A binder at this site has to cover a mixed surface, where β-strands display charged, hydroxyl-bearing and hydrophobic side chains beside largely nonpolar loops. The target was a nuclear transport factor 2 family protein from Actinomycetes, and the binder a nanobody. All structures and outcomes here were computed, not measured.

Target sequence: MTSQITDRMTTLIDESDIIRLLTRYAWCVDDKRWDDWAACFTDDTVITMPFASRSGREGLADWGRTALEPFDSTHHMSTNFEIVIDGDQAAARSKFQAVHVHVAARTDQHFIESGTYRWEFARTPDGTWLISSCTISVSWTAGKDETGLAGG

Starting nanobody: QVQLAESGGGLVQAGGSLRLSCAASGRTDDITSMGWFRQAPGKERDFVAGIYVLSGTTYYADSVKGRFTITRDNYKNTLYLQMDSLKPEDTAVYYCKGLRDEPNGFFIDEVWGQGTLVTVSS

In silico complex, binder last:
Amino acid sequence: MTSQITDRMTTLIDESDIIRLLTRYAWCVDDKRWDDWAACFTDDTVITMPFASRSGREGLADWGRTALEPFDSTHHMSTNFEIVIDGDQAAARSKFQAVHVHVAARTDQHFIESGTYRWEFARTPDGTWLISSCTISVSWTAGKDETGLAGG
Amino acid sequence: QVQLAESGGGLVQAGGSLRLSCAASGRTDDITSMGWFRQAPGKERDFVAGIYVLSGTTYYADSVKGRFTITRDNYKNTLYLQMDSLKPEDTAVYYCKGLRDEPNGFFIDEVWGQGTLVTVSS
């Protein structure tokens, strides 16, 4: 097998693993599996929102639970992944839409955010990818955020 | 290539008003949100108010709701903070922040101004 083919296969595996990691992120949030969600991140991860930022994995599960607990449910969708891999580090961007359901019976009262995620990743010594940075850029919203989620 | 410059700070009596401005210059097309933050002596920098550029949606810290108003002139690329009913606890250095989401980059940049001092005397 030529070195070009081996390089392409390694890149494909890494991209697939990163997409699976980001898919797990979204499922964990929507399933309210906060410990599993926090485990997607490195110890020194940074999460940057439009009007707040947070460092470190310690306390992250409780932070996510508190932020999203007031909603009956959420639906996080990410698409249009672009991934760049550089050895044991990687970066990605994706489009997202996140639907936050205040009351399930009142579909006209959902709060929707749409925008771009920008991600950074680090490979752990055992070869697993984790999120080292997540930056959320909101392009537009619909509905009312009764919780003040963006203000932190 | 984006610079933010705040102005409009100063000394004001409690109950008074001030209007802060933040002029954005350089490559401003990719700014997706802007906000005001403040830092009192010995404290961390706290969120005050923010605005999403495209939708115009605004957010406020609970401590300033009903007293402060954030606006943006998209044509002039200038962010404003109208501060009414000022209290001594509003005394701080106020910073303008912009979040840039470049179309051809993988990273989002935070851009900060140099700050403007607001002092509210009792």
């Amino acid at each position: 097998m030529t070195s070009q083919i081996t390089d392409r296969m390694t890149t494909l595996i890494d991209e697939s693993d990163i997409i699976r990691l980001l898919t797990r992120y979204a499922w964990c949030v929507d399933d309210k599996r906060w410990d599993d969600w926090a485990a997607c991140f490195t110890d020194d991860t940074v999460i940057t929102m439009p009007f707040a930022s947070r460092s470190g994995r310690e306390g992250l599960a409780d932070w996510g639970r508190t932020a999203l607990e007031p909603f009956d449910s959420t639906h996080h969708m990410s698409t249009n992944f672009e991934i760049v891999i550089d050895g044991d580090q990687a970066a990605a961007r994706s489009k997202f839409q996140a639907v936050h359901v205040h009351v399930a019976a009142r579909t006209d009262q959902h709060f929707i955010e749409s925008g771009t995620y920008r991600w950074e990743f680090a490979r752990t010594p055992d070869g697993t990818w984790l999120i080292s940075s997540c930056t959320i850029s909101v392009s537009w919203t619909a509905g009312k955020d009764e919780t003040g989620l963006a203000g932190g | 290539q984006v610079q933010l410059a705040e102005s409009g700070g100063g000394l004001v009596q409690a109950g008074g008003s001030l209007r802060l401005s933040c002029a954005a210059s350089g490559r401003t097309d990719d700014i997706t949100s802007m906000g005001w933050f403040r830092q009192a002596p010995g404290k961390e920098r706290d969120f005050v108010a923010g605005i999403y550029v495209l939708s115009g949606t605004t957010y406020y810290a609970d401590s300033v709701k009903g007293r402060f108003t954030i606006t943006r002139d998209n044509y002039k690329n200038t962010l404003y903070l109208q501060m009414d009913s000022l209290k001594p606890e509003d005394t701080a250095v106020y910073y303008c922040k912009g979040l840039r989401d470049e179309p051809n980059g993988f990273f989002i940049d935070e851009v900060w101004g140099q700050g403007t001092l607001v002092t509210v005397s009792s």

Numbering runs sequentially along each chain, not by an antibody scheme. Every mutation was in the nanobody, and each mutant was compared with the working design, the best up to that point.

The first mutant carried Y52->I in CDR2, where the tyrosine had touched target P50, F51, V138 and T141. Predicted binding rose, and the mutation was kept. Isoleucine retained target F51 and V138, while binder S55 gained a hydrogen bond to the target's T141 backbone. The smaller hydrophobe probably let CDR2 settle against that strand.

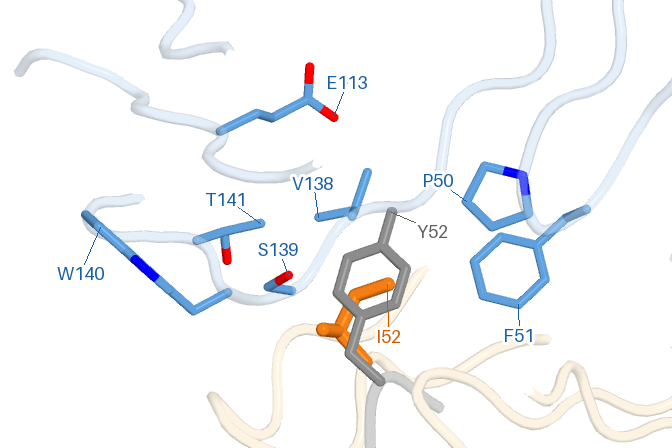
Y52->I near target P50, F51, V138 and T141, with the old side chain gray, the new one orange and target residues blue. The close-ups each come from a single predicted structure, whose polar contacts are dashed; the discussion ignores those that don't recur across predictions.

G105->S changed a CDR3 glycine whose backbone hydrogen-bonded to target R118. The mutant was modelled as a tighter binder and became the working design. That bond persisted, and binder D101 gained one to target T116. Serine, being less flexible than glycine, may have steadied the loop.

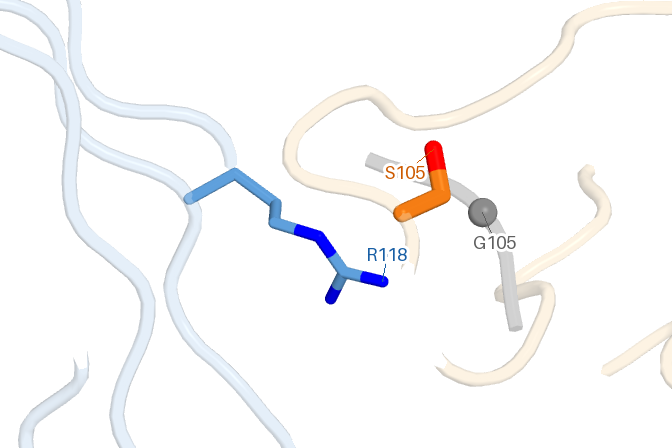
G105->S beside target R118.

D30->W, L99->M and E102->D came together. In CDR1, D30 had no stable contact; in CDR3, L99 touched target P50 and the E102 backbone bonded to target R118. For predicted binding the combination was beneficial, and all three were carried forward. W30 made no lasting contact, D102 kept the backbone bond, and M99 reached target S137 as well as P50. The backbones of binder P103 and F106 picked up bonds to target R93 and R118, respectively. Methionine's reach may have helped, but no single mutation could be credited.

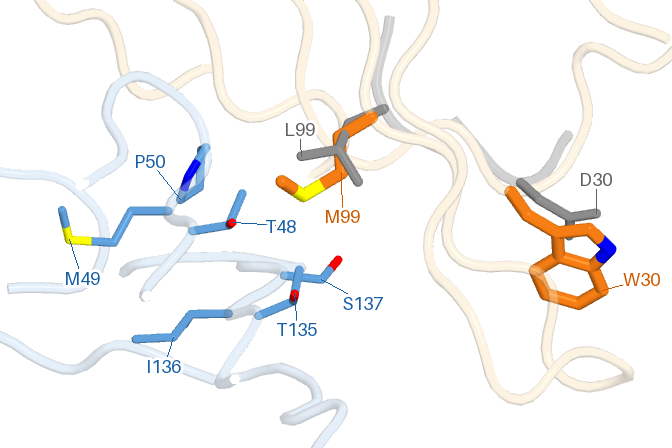
L99->M and D30->W, with target residues including P50 and S137.

The next mutant combined S55->G, Y59->N and I108->M. S55 had touched target W140 and bonded to the T141 backbone, Y59 had rested against target F51, G148 and A150, and I108 against target R118, T135 and S137. The set was predicted to be detrimental and was dropped. N59 bonded to the target's G148 and A150 backbones and M108 spread further across the strands, but G55 only grazed target T141. Losing the serine hydroxyl or the tyrosine ring may have outweighed those gains.

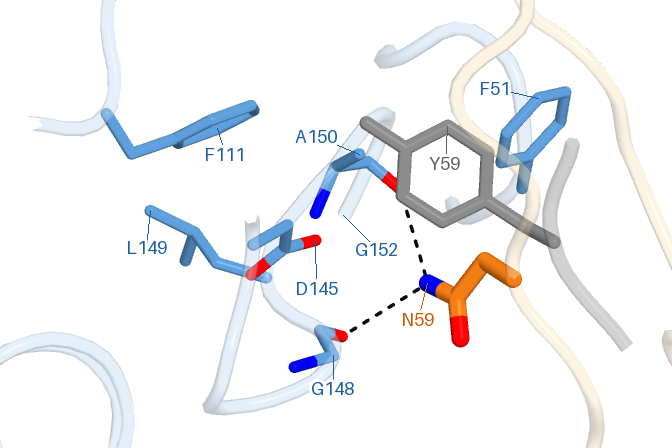
Y59->N near target F51, G148 and A150.

R100->V replaced a CDR3 arginine with no persistent target contact. Modelled binding held steady, and the working design stayed. Valine found no partner either, which probably explained the indifference.

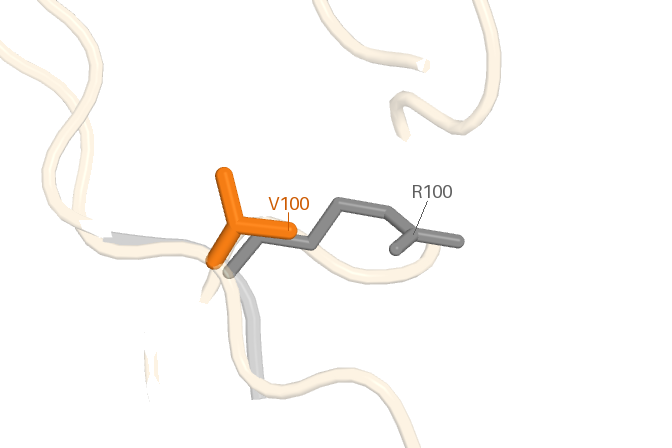
R100->V, with no target residue near enough to draw.

M99->E altered the methionine lying against target P50 and S137. The result was a looser binder in the prediction and was set aside. Glutamate hydrogen-bonded to target S137 but left P50, and binder D101 lost its own bond to that serine. A carboxylate likely suited the proline ring poorly and competed with D101.

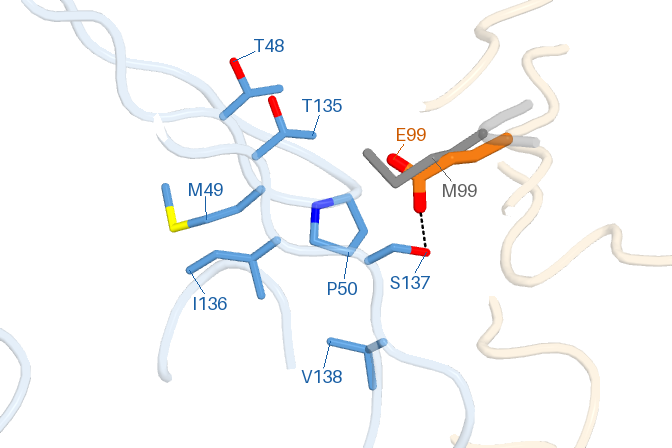
M99->E near target P50 and S137.

I51->L exchanged a CDR2 residue that only brushed target F51. For computed binding it was inconsequential, and it was not kept. Leucine made the same glancing contact, so the branching apparently mattered little.

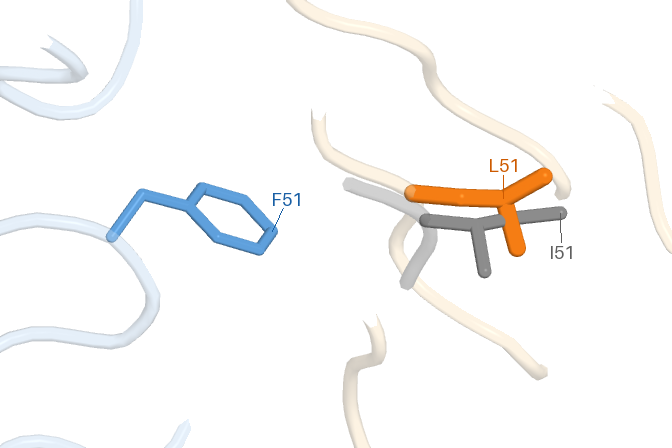
I51->L beside target F51.

S33->G removed a small CDR1 side chain that sat against target F51. It was predicted to be severely detrimental and was rejected. Glycine made no stable contact, and binder I52 lost target W140. Serine may have both filled space beside the phenyl ring and restrained the local backbone.

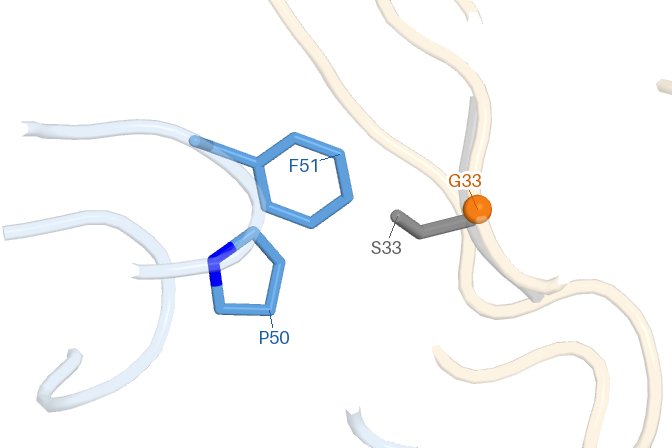
S33->G near target P50 and F51.

S55->I replaced the serine that touched target W140 and T141 and bonded to the latter's backbone. Predicted binding dropped, so serine stayed. Isoleucine touched both residues but had no hydroxyl for the bond, and binder I52 and Y59 lost target W140 and G148, respectively. That hydrogen bond probably helped to position CDR2.

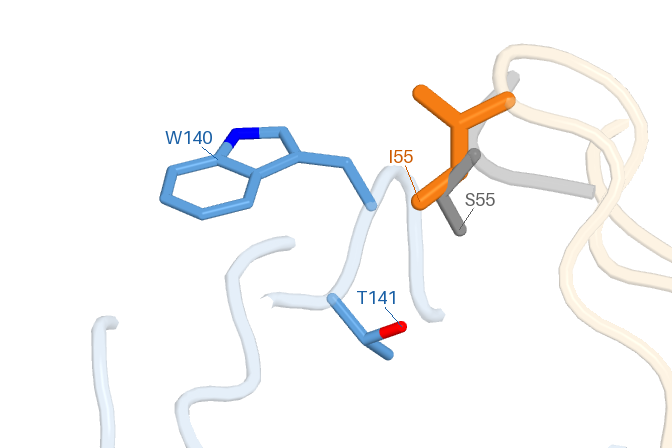
S55->I beside target W140 and T141.

I52->F put a ring where isoleucine had contacted target F51, V138 and W140. The mutant was modelled as a far looser binder and was discarded. Phenylalanine touched the same residues as the original tyrosine, while binder S55 lost its bond to target T141 and binder Y59 left target F51. Since both aromatic residues fared worse than isoleucine, ring bulk seemed a likelier problem than the tyrosine hydroxyl.

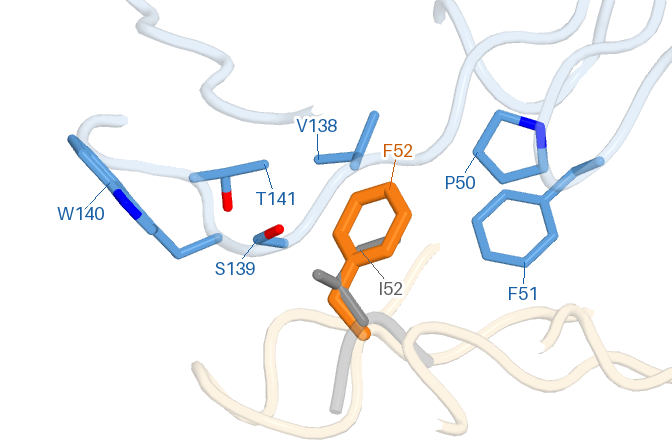
I52->F among target P50, F51, V138, W140 and T141.

W30->Y, L54->G and R100->V were made together. Of the old residues, only L54 in CDR2 had a steady partner, target W140. The combination made no appreciable difference to predicted binding and was not adopted. Y30 and V100 remained unengaged, while G54 formed a backbone-to-backbone hydrogen bond with target S139, perhaps offsetting the lost leucine contact.

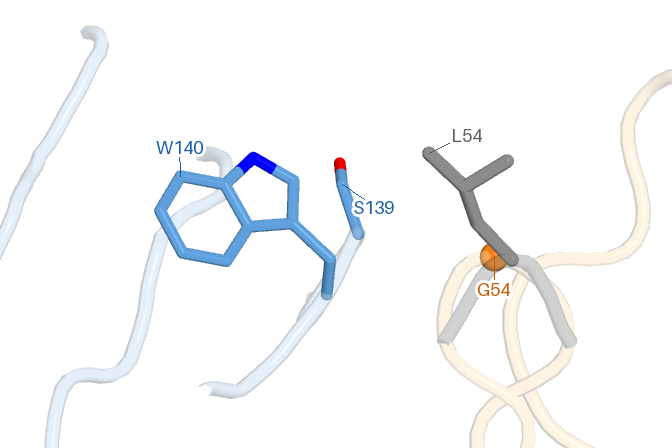
L54->G in the triple mutant, beside target S139 and W140.

L54->G alone again removed the leucine resting on target W140. It was predicted to be neutral, and leucine was retained. This time glycine merely skimmed target S139 and W140, without the backbone bond, suggesting that the leucine had contributed little in the first place.

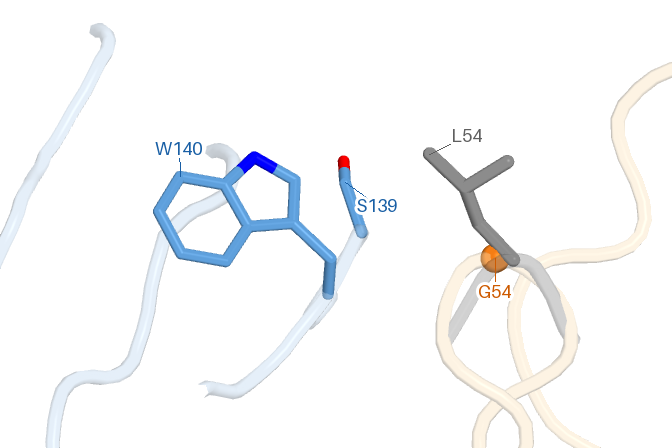
L54->G alone, beside target S139 and W140.

D101->R reversed the charge of a CDR3 aspartate that formed a salt bridge with target R118 and hydrogen bonds with T116 and S137. Modelled binding stayed about level, and the working design was unchanged. Arginine touched target T116 and lay near the target's positively charged R93 and K95. Several CDR3 backbone bonds disappeared, while binder S105 and F106 found new contacts with target R93. These contacts did not readily explain the tolerance.

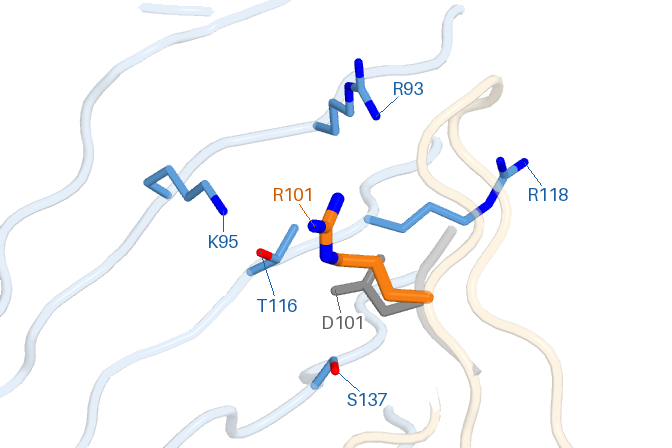
D101->R among target R93, K95, T116, R118 and S137.

F106->V shrank the CDR3 residue covering target E82, V84, A91 and A92. The mutant was computed to bind about as tightly as the working design and was not taken forward. Valine lost that patch but kept the backbone bond to target R118, so the ring may have mattered less than its footprint implied.

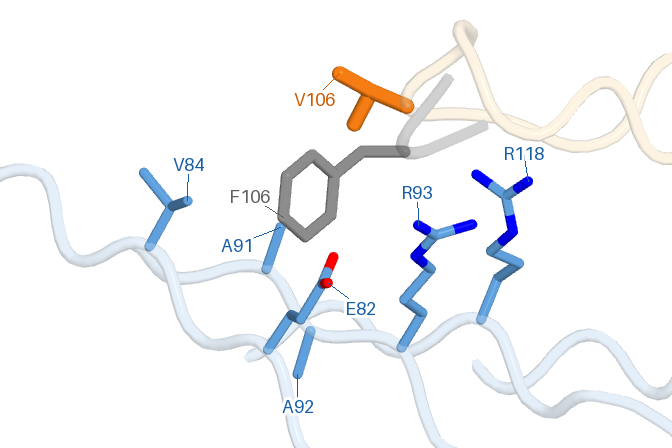
F106->V near target E82, V84, A91, A92 and R118.

Another mutant joined I52->E, Y59->M and D102->G. I52 had touched target F51, V138 and W140, Y59 had touched target F51, G148 and A150, and the D102 backbone had bonded to target R118. For predicted binding the set was very harmful, and it was rejected. The nanobody could not be placed reliably, leaving its new contacts unknown. Burying a charge at position 52 was a plausible cause, though it was not isolated.

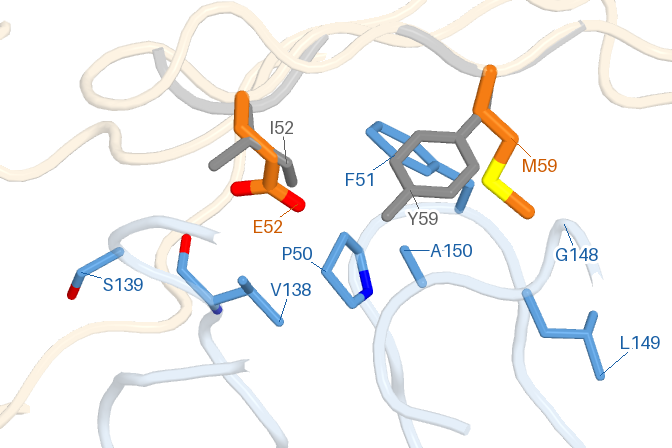
Y59->M and I52->E laid onto the earlier design's pose, near target F51, V138, G148 and A150.

The best design overall carried D30->W, Y52->I, L99->M, E102->D and G105->S. It was predicted to bind far better than the starting nanobody, and its interface was modelled with confidence.

Final nanobody: QVQLAESGGGLVQAGGSLRLSCAASGRTDWITSMGWFRQAPGKERDFVAGIIVLSGTTYYADSVKGRFTITRDNYKNTLYLQMDSLKPEDTAVYYCKGMRDDPNSFFIDEVWGQGTLVTVSS

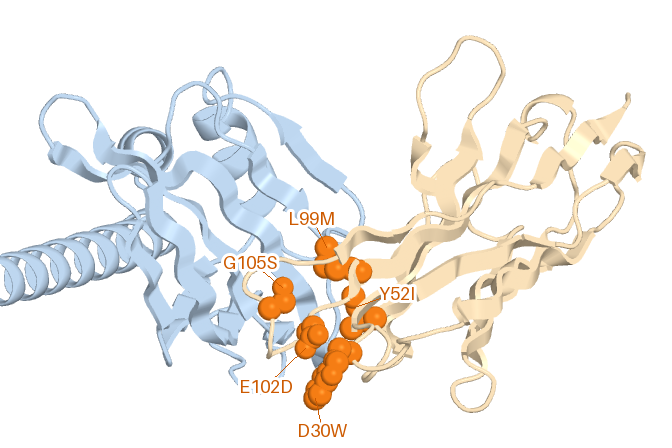
The whole final complex, with the target pale blue, the binder pale orange and side chains that differ from the start as orange spheres.

The predictions favored a close, uncrowded fit around target F51 and the strand from V138 to T141. On the binder, that meant a compact aliphatic side chain at 52, serine at 33 against the target's phenyl ring, and a hydroxyl at 55 to bond with the target backbone. Binder F37, F47 and Y59 also lined that ring, though none was tested alone. In CDR3, the predictions preferred methionine to glutamate at 99, beside target P50, and serine to glycine at 105, in a stretch whose backbone bonded to target R93 and R118.

Binder positions 30, 51, 54, 100, 101 and 106 tolerated the replacements made in the final design, even where a salt bridge or a broad contact was lost. The changes to avoid, by these predictions, were an aromatic ring at 52, glycine at 33, loss of the hydroxyl at 55, and an acidic side chain at 99 or, less certainly, at 52.